Edits to a nanobody against a bacterial SRPBCC family protein

The target was a bacterial SRPBCC family protein, or possibly one domain of it: MAKLTVSRTLDAQTDALWKLVRDFGDVRWIPGAEHAKLEGSGPGMVRILGGPDGSVRECLESIDEANQSIVYTITEGLPFPVTGYRATMRVSDAGGKGHLDWSCTFEPAGVPEEEAAKGIETMYGIMLGWIEDCLKG

The starting design was a 119-residue nanobody: QVQLVESGGGLVQAGGTLKLSCAASGSIGTILIMAWYRQAPGKQRELVASIDLDGDTDYADSVKGRFTISKDNAENTLYLRMNSLKPEDTAVYYCKAVIMRYLRIRDYWGQGTQVTVSS

A model of the two together, with the target as the first chain:
């Protein structure tokens, strides 16, 4: 079982960051998600991201209000060469700004662990930029 | 959803200059790589120049010193300035973008613009 975390303090207010992260159905920060479909609400809900060219199906497993974290999985369309992907996004305050710890556990599939990890880390870094752009603008 | 539109092609005398543009539009996520390719009649499509997210460039040996790739991230536009053009540069030039959207990475291609260099 491999694990990684990407962390960044964003130019955003902590409560705004948590509000965005905890609201799994709010996909406005995700480019290309304008056709997203939602099934259910709260823990157990699914968001389906993407269009006719393929989609990613993500399931919200839990919301921890006290620790400001969510756990989610990807059940279809996993964009990484891994299995067992399970991610946690945890929001905290760093000097008056929102801090996001984005971690996951996974098993590499068909590639070395370092290659799979680098791919996920790169994508997390890009997505953190999307979140920050959304909250600033 | 994502569209790439090339412009700036045309007919030019050998030794001349052209500037190609490629505008990316639509629901654009993050462009990881942009590149120019070209295809002359009867030839395979070949890479001319590329530029990545960090601004690092790469050029085919046949165009080094004559062509310059650049981008405008604010306008999502790719450029190719072609100096000292030769008849062998005659080809359809294609814009390519490698883009990440909604957790997927995909290649997008423009329809191409004709460059013709007369002797």
């Amino acid at each position: 079982m491999a694990k990684l975390t990407v962390s960044r303090t964003l130019d955003a207010q902590t409560d705004a960051l948590w509000k965005l992260v905890r609201d799994f159905g709010d996909v406005r920060w995700i480019p290309g998600a304008e056709h997203a479909k939602l099934e259910g609400s709260g823990p157990g809900m699914v968001r389906i991201l993407g269009g006719p060219d393929g989609s990613v199906r993500e399931c919200l497993e839990s919301i921890d209000e006290a620790n400001q974290s969510i756990v989610y999985t990807i059940t279809e369309g996993l964009p990484f060469p891994v299995t067992g992907y399970r991610a946690t996004m945890r929001v905290s305050d760093a000097g008056g700004k929102g801090h996001l710890d984005w971690s996951c556990t996974f098993e590499p599939a068909g590639v070395p662990e370092e290659e799979a990890a680098k791919g996920i880390e790169t994508m997390y870094g890009i997505m953190l930029g999307w979140i920050e752009d959304c909250l600033k603008g | 959803q994502v569209q790439l539109v090339e412009s700036g092609g045309g007919l030019v005398q050998a030794g001349g200059t052209l500037k190609l543009s490629c505008a990316a539009s639509g629901s654009i996520g993050t462009i990881l790589i942009m590149a120019w390719y070209r295809q002359a009649p009867g030839k395979q499509r070949e890479l001319v120049a590329s530029i990545d997210l960090d601004g690092d460039t790469d050029y085919a040996d046949s165009v080094k010193g004559r062509f310059t790739i650049s981008k405008d991230n604010a306008e999502n536009t790719l450029y190719l300035r072609m100096n000292s053009l030769k008849p062998e540069d005659t080809a359809v030039y294609y814009c390519k973008a490698v883009i990440m959207r909604y957790l997927r990475i995909r290649d997008y291609w423009g329809q191409g613009t004709q460059v013709t260099v007369s002797s």

Numbering is sequential along each chain, with no antibody scheme applied. All structures and binding effects came from computer modelling, and none was measured.

The starting design sat on the target mainly through CDR3. Its Met100 lay against the target's helical Met123, Ile126, Met127 and Trp130, while Leu103 reached Val56, Pro79 and both methionines. Binder Tyr102 made a backbone-to-backbone hydrogen bond with target Pro31, Arg104 bonded to target backbone, and Arg106 formed a salt bridge with target Asp53. From CDR1, Ser27 and Thr30 hydrogen-bonded to the target's Glu34 and Trp130, respectively.

With S27T/L103F, predicted binding got much worse than that of the starting design. No reliable pose emerged, so the new contacts could not be read. A rigid phenyl ring may have fitted poorly where binder Leu103 had nestled among nonpolar target residues, but the two edits were not separated.

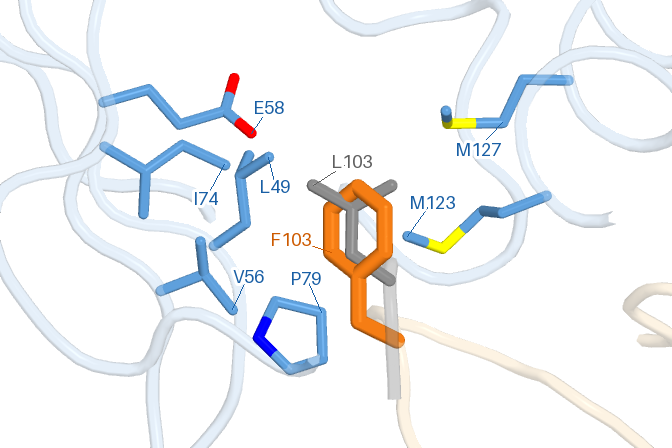
L103F beside target Val56, Pro79 and Met127, with the old side chain gray, the new one orange and target residues blue. Only one of the repeated predictions is pictured each time, with dashes for its possible hydrogen bonds; the description keeps to bonds found in a majority of the models.

Predicted affinity for the S27Y/R106T variant went up, and it became the running best. Tyr27 gave up the bond to target Glu34, and Thr106 only grazed Asp53. Binder Tyr102 traded its backbone bond for a hydrogen bond to target Glu58. Meanwhile, binder Ile28, Leu32 and Leu103 gained contact with target Pro31, Ile126 and Phe80, respectively. This added nonpolar contact may have outweighed the lost polar links.

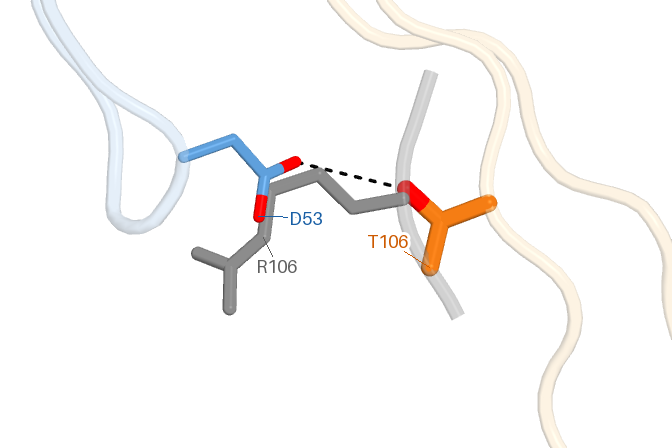
R106T near target Asp53.

G29F/T30S/L32G, within CDR1, strongly disfavored predicted binding, and the model could not settle on a pose. Binder Gly29 had skimmed target Pro31 and Trp130, while Thr30 and Leu32 had leaned on Ile126. The variant added bulk at the glycine and removed nonpolar surface from the other two, and either could have hurt.

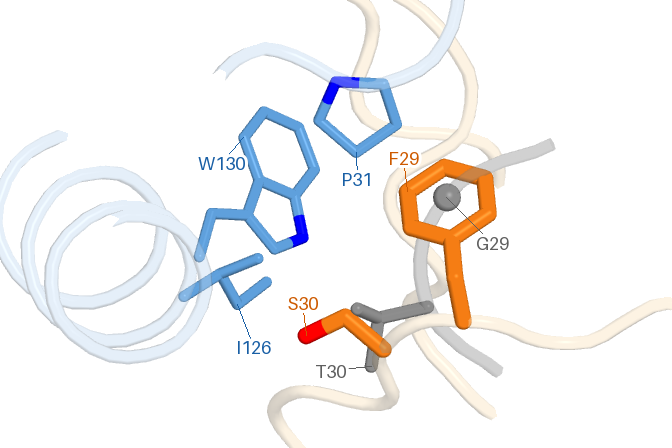
T30S and G29F near target Pro31, Ile126 and Trp130.

Under I28A/R101L, computed affinity went down. The smaller Ala28 kept target Pro31 but lost Gly32, and Leu101 lay against Pro31 where the arginine had met Pro52. Binder Leu32 also came off target Ile126, so thinner CDR1 contact was a plausible cause.

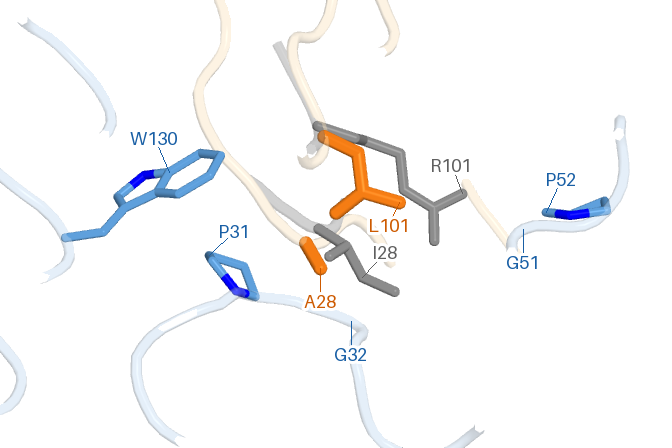
R101L and I28A near target Pro31, Gly32 and Pro52.

Per the model, I28V/M100L/L103S severely impaired recognition of the target, leaving no dependable pose. All three binder positions had made nonpolar contacts. Serine at 103 seemed the harshest change, putting a small hydroxyl-bearing side chain where leucine had covered target Val56, Pro79, Phe80 and Met127.

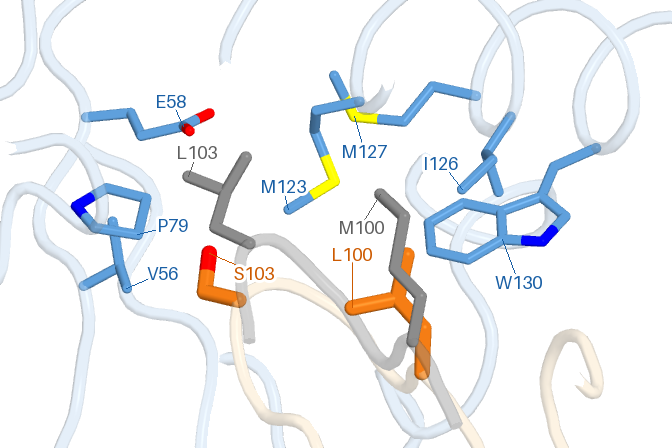
L103S and M100L near target Val56, Pro79, Met123 and Met127.

Predicted binding with Y102H/R104K/T106I worsened greatly. His102 regained the backbone bond to target Pro31 but lacked the tyrosine's contacts with Ile30, Leu49, Glu58 and Met127. Lys104 lay along target Gly54 and Val56 instead of Asp53 and Pro79, and Ile106 found no stable partner. Lysine keeps the charge of arginine but not its broad hydrogen-bonding head, which may have mattered.

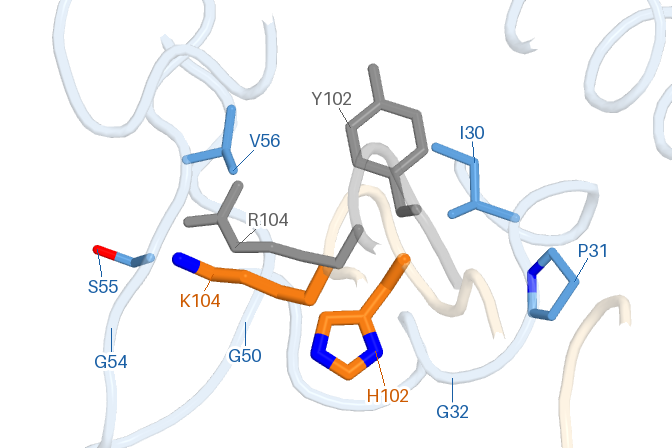
Y102H and R104K near target Pro31, Gly32, Gly54 and Val56.

When it came to Y102F/L103Q, modelled binding got far worse. Without a hydroxyl, Phe102 lost the bond to target Glu58. Gln103 bonded to Glu58 instead, but kept only Met127 of the leucine's nonpolar partners. A polar amide was probably a poor trade for that hydrophobic contact.

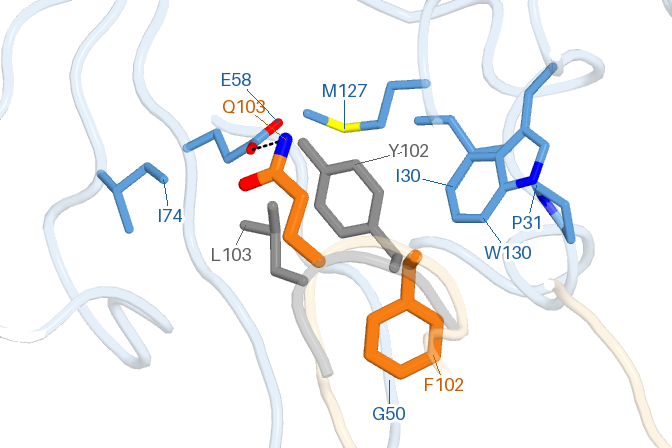
Y102F and L103Q near target Ile30, Glu58 and Met127.

Predicted affinity for the I28E/Y102I/T106H variant went down. Glu28 replaced a nonpolar contact with a negative charge close to target Glu34, a likely repulsion. Ile102 made the backbone bond to target Pro31, and His106 merely brushed Asp53. Binder Leu103 exchanged target Phe80 for Met123, which binder Ile105 lost.

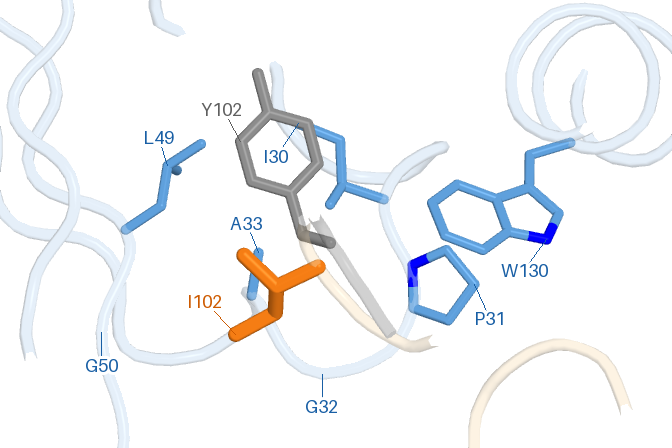
Y102I near target Pro31, Gly32, Leu49 and Gly50.

L32Y/M100E/R104K, at the binding surface, heavily disfavored predicted binding and yielded no trustworthy pose. Glutamate brought a charge to where binder Met100 had rested on the target's Met123, Ile126 and Met127. Burying it would be costly, although the other two edits may also have contributed.

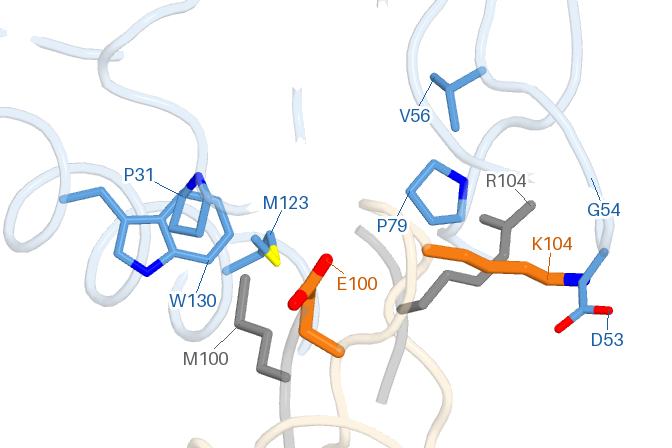
M100E and R104K near target Asp53, Val56, Met123 and Trp130.

Under Y102A, computed affinity held about steady, and the running best was unchanged. Alanine lost the ring's contacts and the bond to target Glu58, but restored the backbone bond to Pro31. Binder Leu103 moved from target Pro79 and Phe80 to Leu49, and binder Arg104 bonded to the backbone of target Asp53. The ring thus appeared dispensable, suggesting that the earlier losses involving position 102 owed much to the accompanying edits.

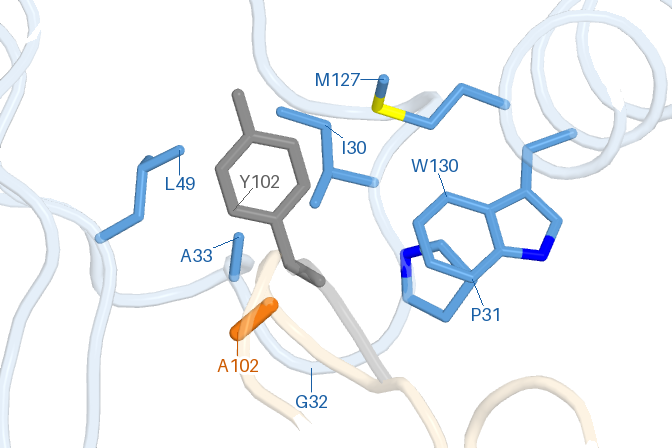
Y102A near target Ile30, Pro31, Gly32 and Leu49.

Per the model, M100F impaired recognition of the target. Phenylalanine kept the methionine's contacts with target Met123, Ile126 and Met127 and added Trp130, so the contacts did not explain the decline.

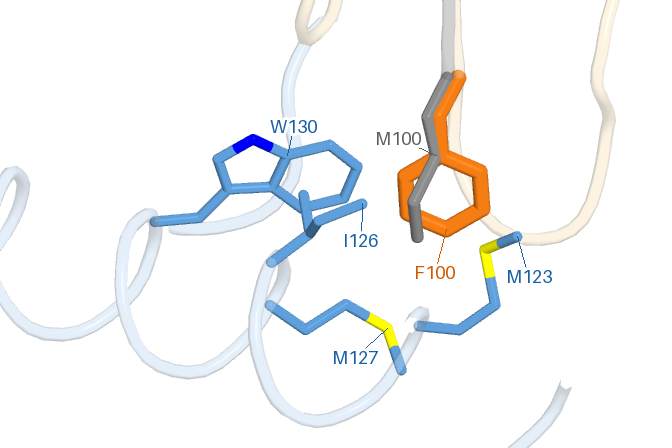
M100F beside target Met123, Ile126, Met127 and Trp130.

Predicted binding with G29F/L103W worsened sharply, and no credible pose was found. Both edits put large rings into the interface, one at the binder's glycine near target Pro31 and the other in place of the leucine against target Val56 and Pro79. Crowding at either site could have been responsible.

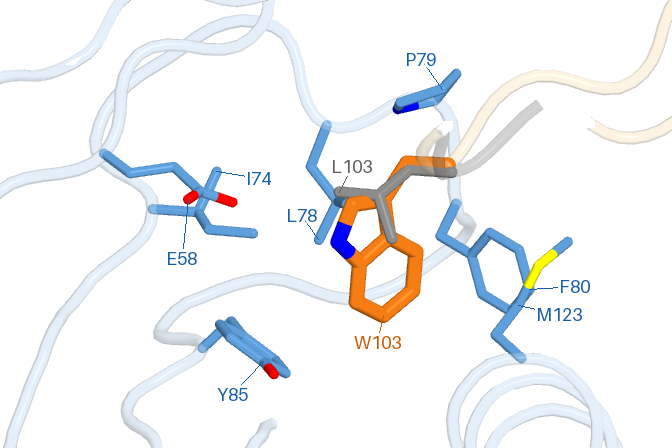
L103W near target Glu58, Pro79, Phe80 and Met123.

With Y27T/L53R/Y102A, predicted binding got better, and this variant became the running best. The pose shifted. Thr27 touched target Pro31, where the tyrosine had lacked a steady partner, and Arg53 in CDR2 lay more fully against target Ile126 than the leucine had. Ala102 made the backbone bond to Pro31, binder Leu103 left target Pro79 for Ile30 and Leu49, and binder Arg104 bonded to the backbone of target Asp53. Binder Ile28 and Leu32 lost their contacts with Pro31 and Ile126. Since Y102A alone had been neutral, the gain presumably needed one or both of the other edits.

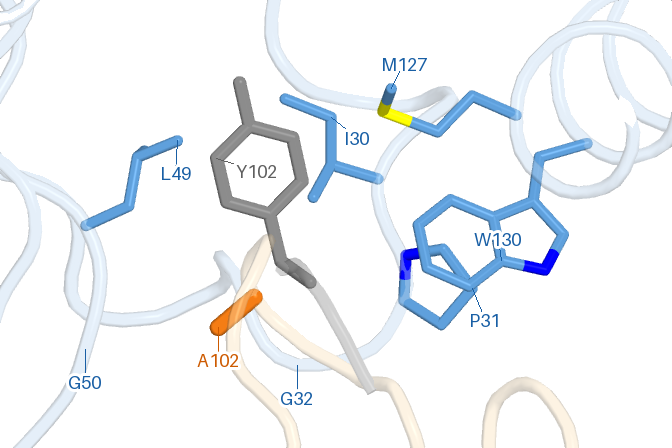
Y102A near target Pro31, Gly32, Leu49 and Met127.

Predicted affinity for the R53I/R101Y/D107E variant went down steeply. Ile53 still met target Ile126, Tyr101 pressed on target Gly32 where the arginine had made only glancing contacts, and Glu107, like the aspartate, had no stable partner. Binder Leu103 gained target Trp130, but Thr27 lost Pro31 and Met100 lost Met127, suggesting that the binder sat less well.

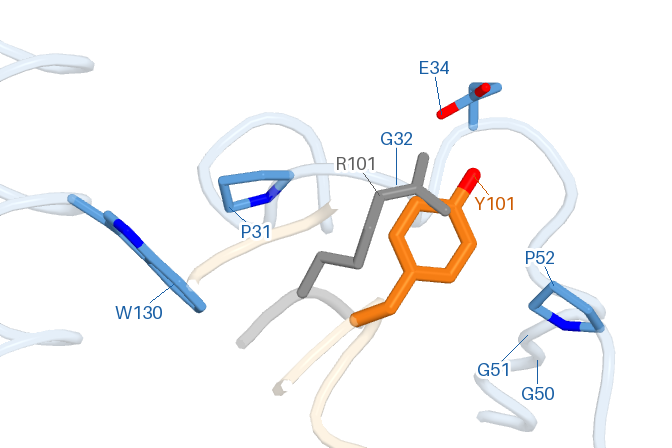
R101Y near target Pro31, Gly32, Glu34 and Trp130.

G29F/R53S/R104K, spread across the three binding loops, strongly disfavored predicted binding and gave no clear pose. Serine had less reach toward target Ile126 than arginine, and lysine may not have reproduced binder Arg104's fit along target Asp53, Gly54 and Val56. The ring at binder position 29 was another suspect.

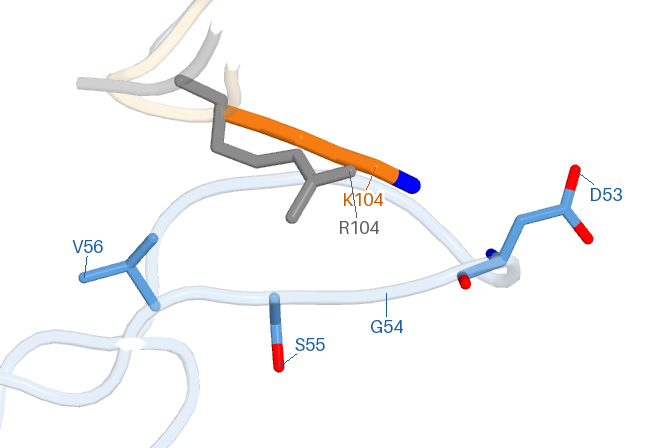
R104K near target Asp53, Gly54, Ser55 and Val56.

Under G29Y, computed affinity fell a long way. The tyrosine made contact with target Pro31 and Gly32, but binder Thr27 lost Pro31, Met100 lost target Met127 and Arg104 lost target Val56. The ring may have wedged the partners apart, or the loop may have needed glycine's flexibility. Either reading fitted the large predicted losses in all the variants containing G29F.

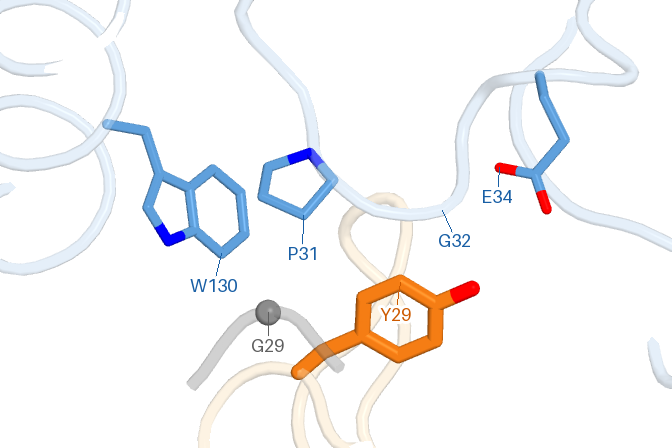
G29Y near target Pro31, Gly32, Glu34 and Trp130.

Per the model, M100F on this background enhanced recognition of the target, and the variant became the running best. Both side chains touched target Met123, Ile126, Met127 and Trp130, so the contacts gave no direct explanation. The same edit had lowered predicted affinity before Y27T/L53R/Y102A, so the shifted pose may have suited a rigid aromatic ring better.

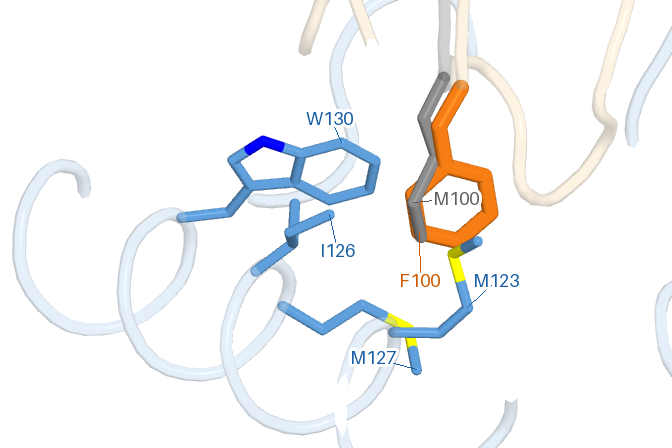
M100F against target Met123, Ile126, Met127 and Trp130.

Predicted binding with R104Q held about level, and the running best stayed. Binder Arg104 had lain along target Asp53 to Val56, making a salt bridge and a backbone hydrogen bond with Asp53. Glutamine lost the salt bridge but bonded to the backbone of Gly54 and kept Val56. A positive charge therefore seemed unnecessary here, provided that the side chain could still bond to the loop.

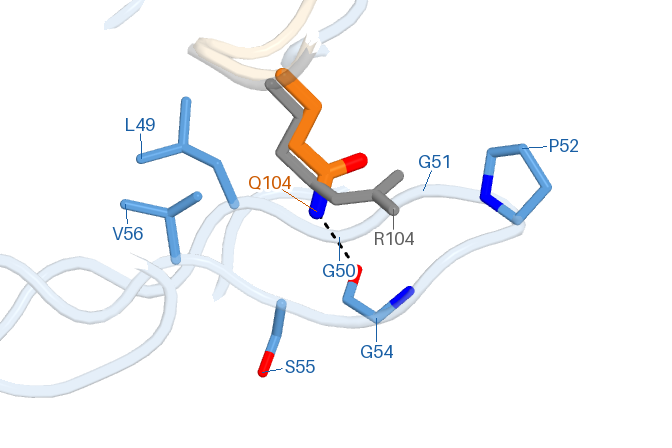
R104Q near target Gly54, Ser55 and Val56.

The best design overall carried S27T/L53R/M100F/Y102A/R106T. It had a confidently modelled interface and far better predicted binding than the start: QVQLVESGGGLVQAGGTLKLSCAASGTIGTILIMAWYRQAPGKQRELVASIDRDGDTDYADSVKGRFTISKDNAENTLYLRMNSLKPEDTAVYYCKAVIFRALRITDYWGQGTQVTVSS

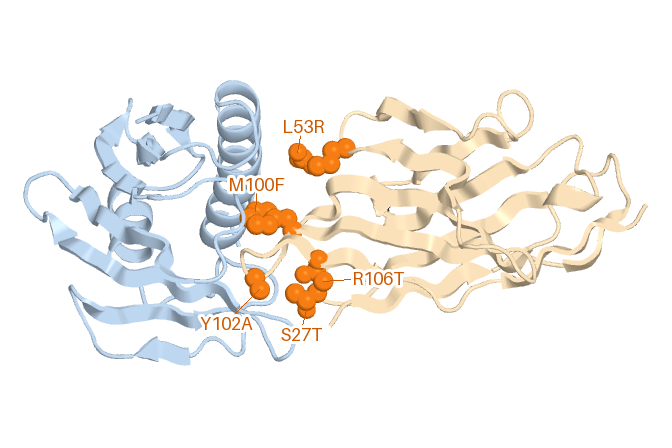
The final complex, with the target pale blue, the binder pale orange and side chains that differ from the start as orange spheres.

The predictions favored hydrophobic cover for the target's helical Met123, Ile126, Met127 and Trp130. Binder position 100 supplied it, with phenylalanine preferred to methionine only after the pose had shifted. Around it, binder Ile105 met Met123, Arg53 and Thr30 met Ile126, and Thr30 hydrogen-bonded to Trp130. Leucine was favored at binder position 103, against target Ile30, Leu49 and Met127. Every polar or aromatic replacement there fared much worse, though always alongside other edits.

Along the target's loops, the predictions favored backbone hydrogen bonds. Alanine sufficed at binder position 102 for the bond to target Pro31, which binder Thr27 also touched. Arginine or glutamine served at position 104 beside target Asp53 to Val56, and the starting salt bridge from position 106 could be given up. The clearest thing to avoid was an aromatic ring in place of binder Gly29. On evidence from combined edits only, the predictions also disfavored lysine at 104, a charge at 100 and an acidic side chain near target Glu34.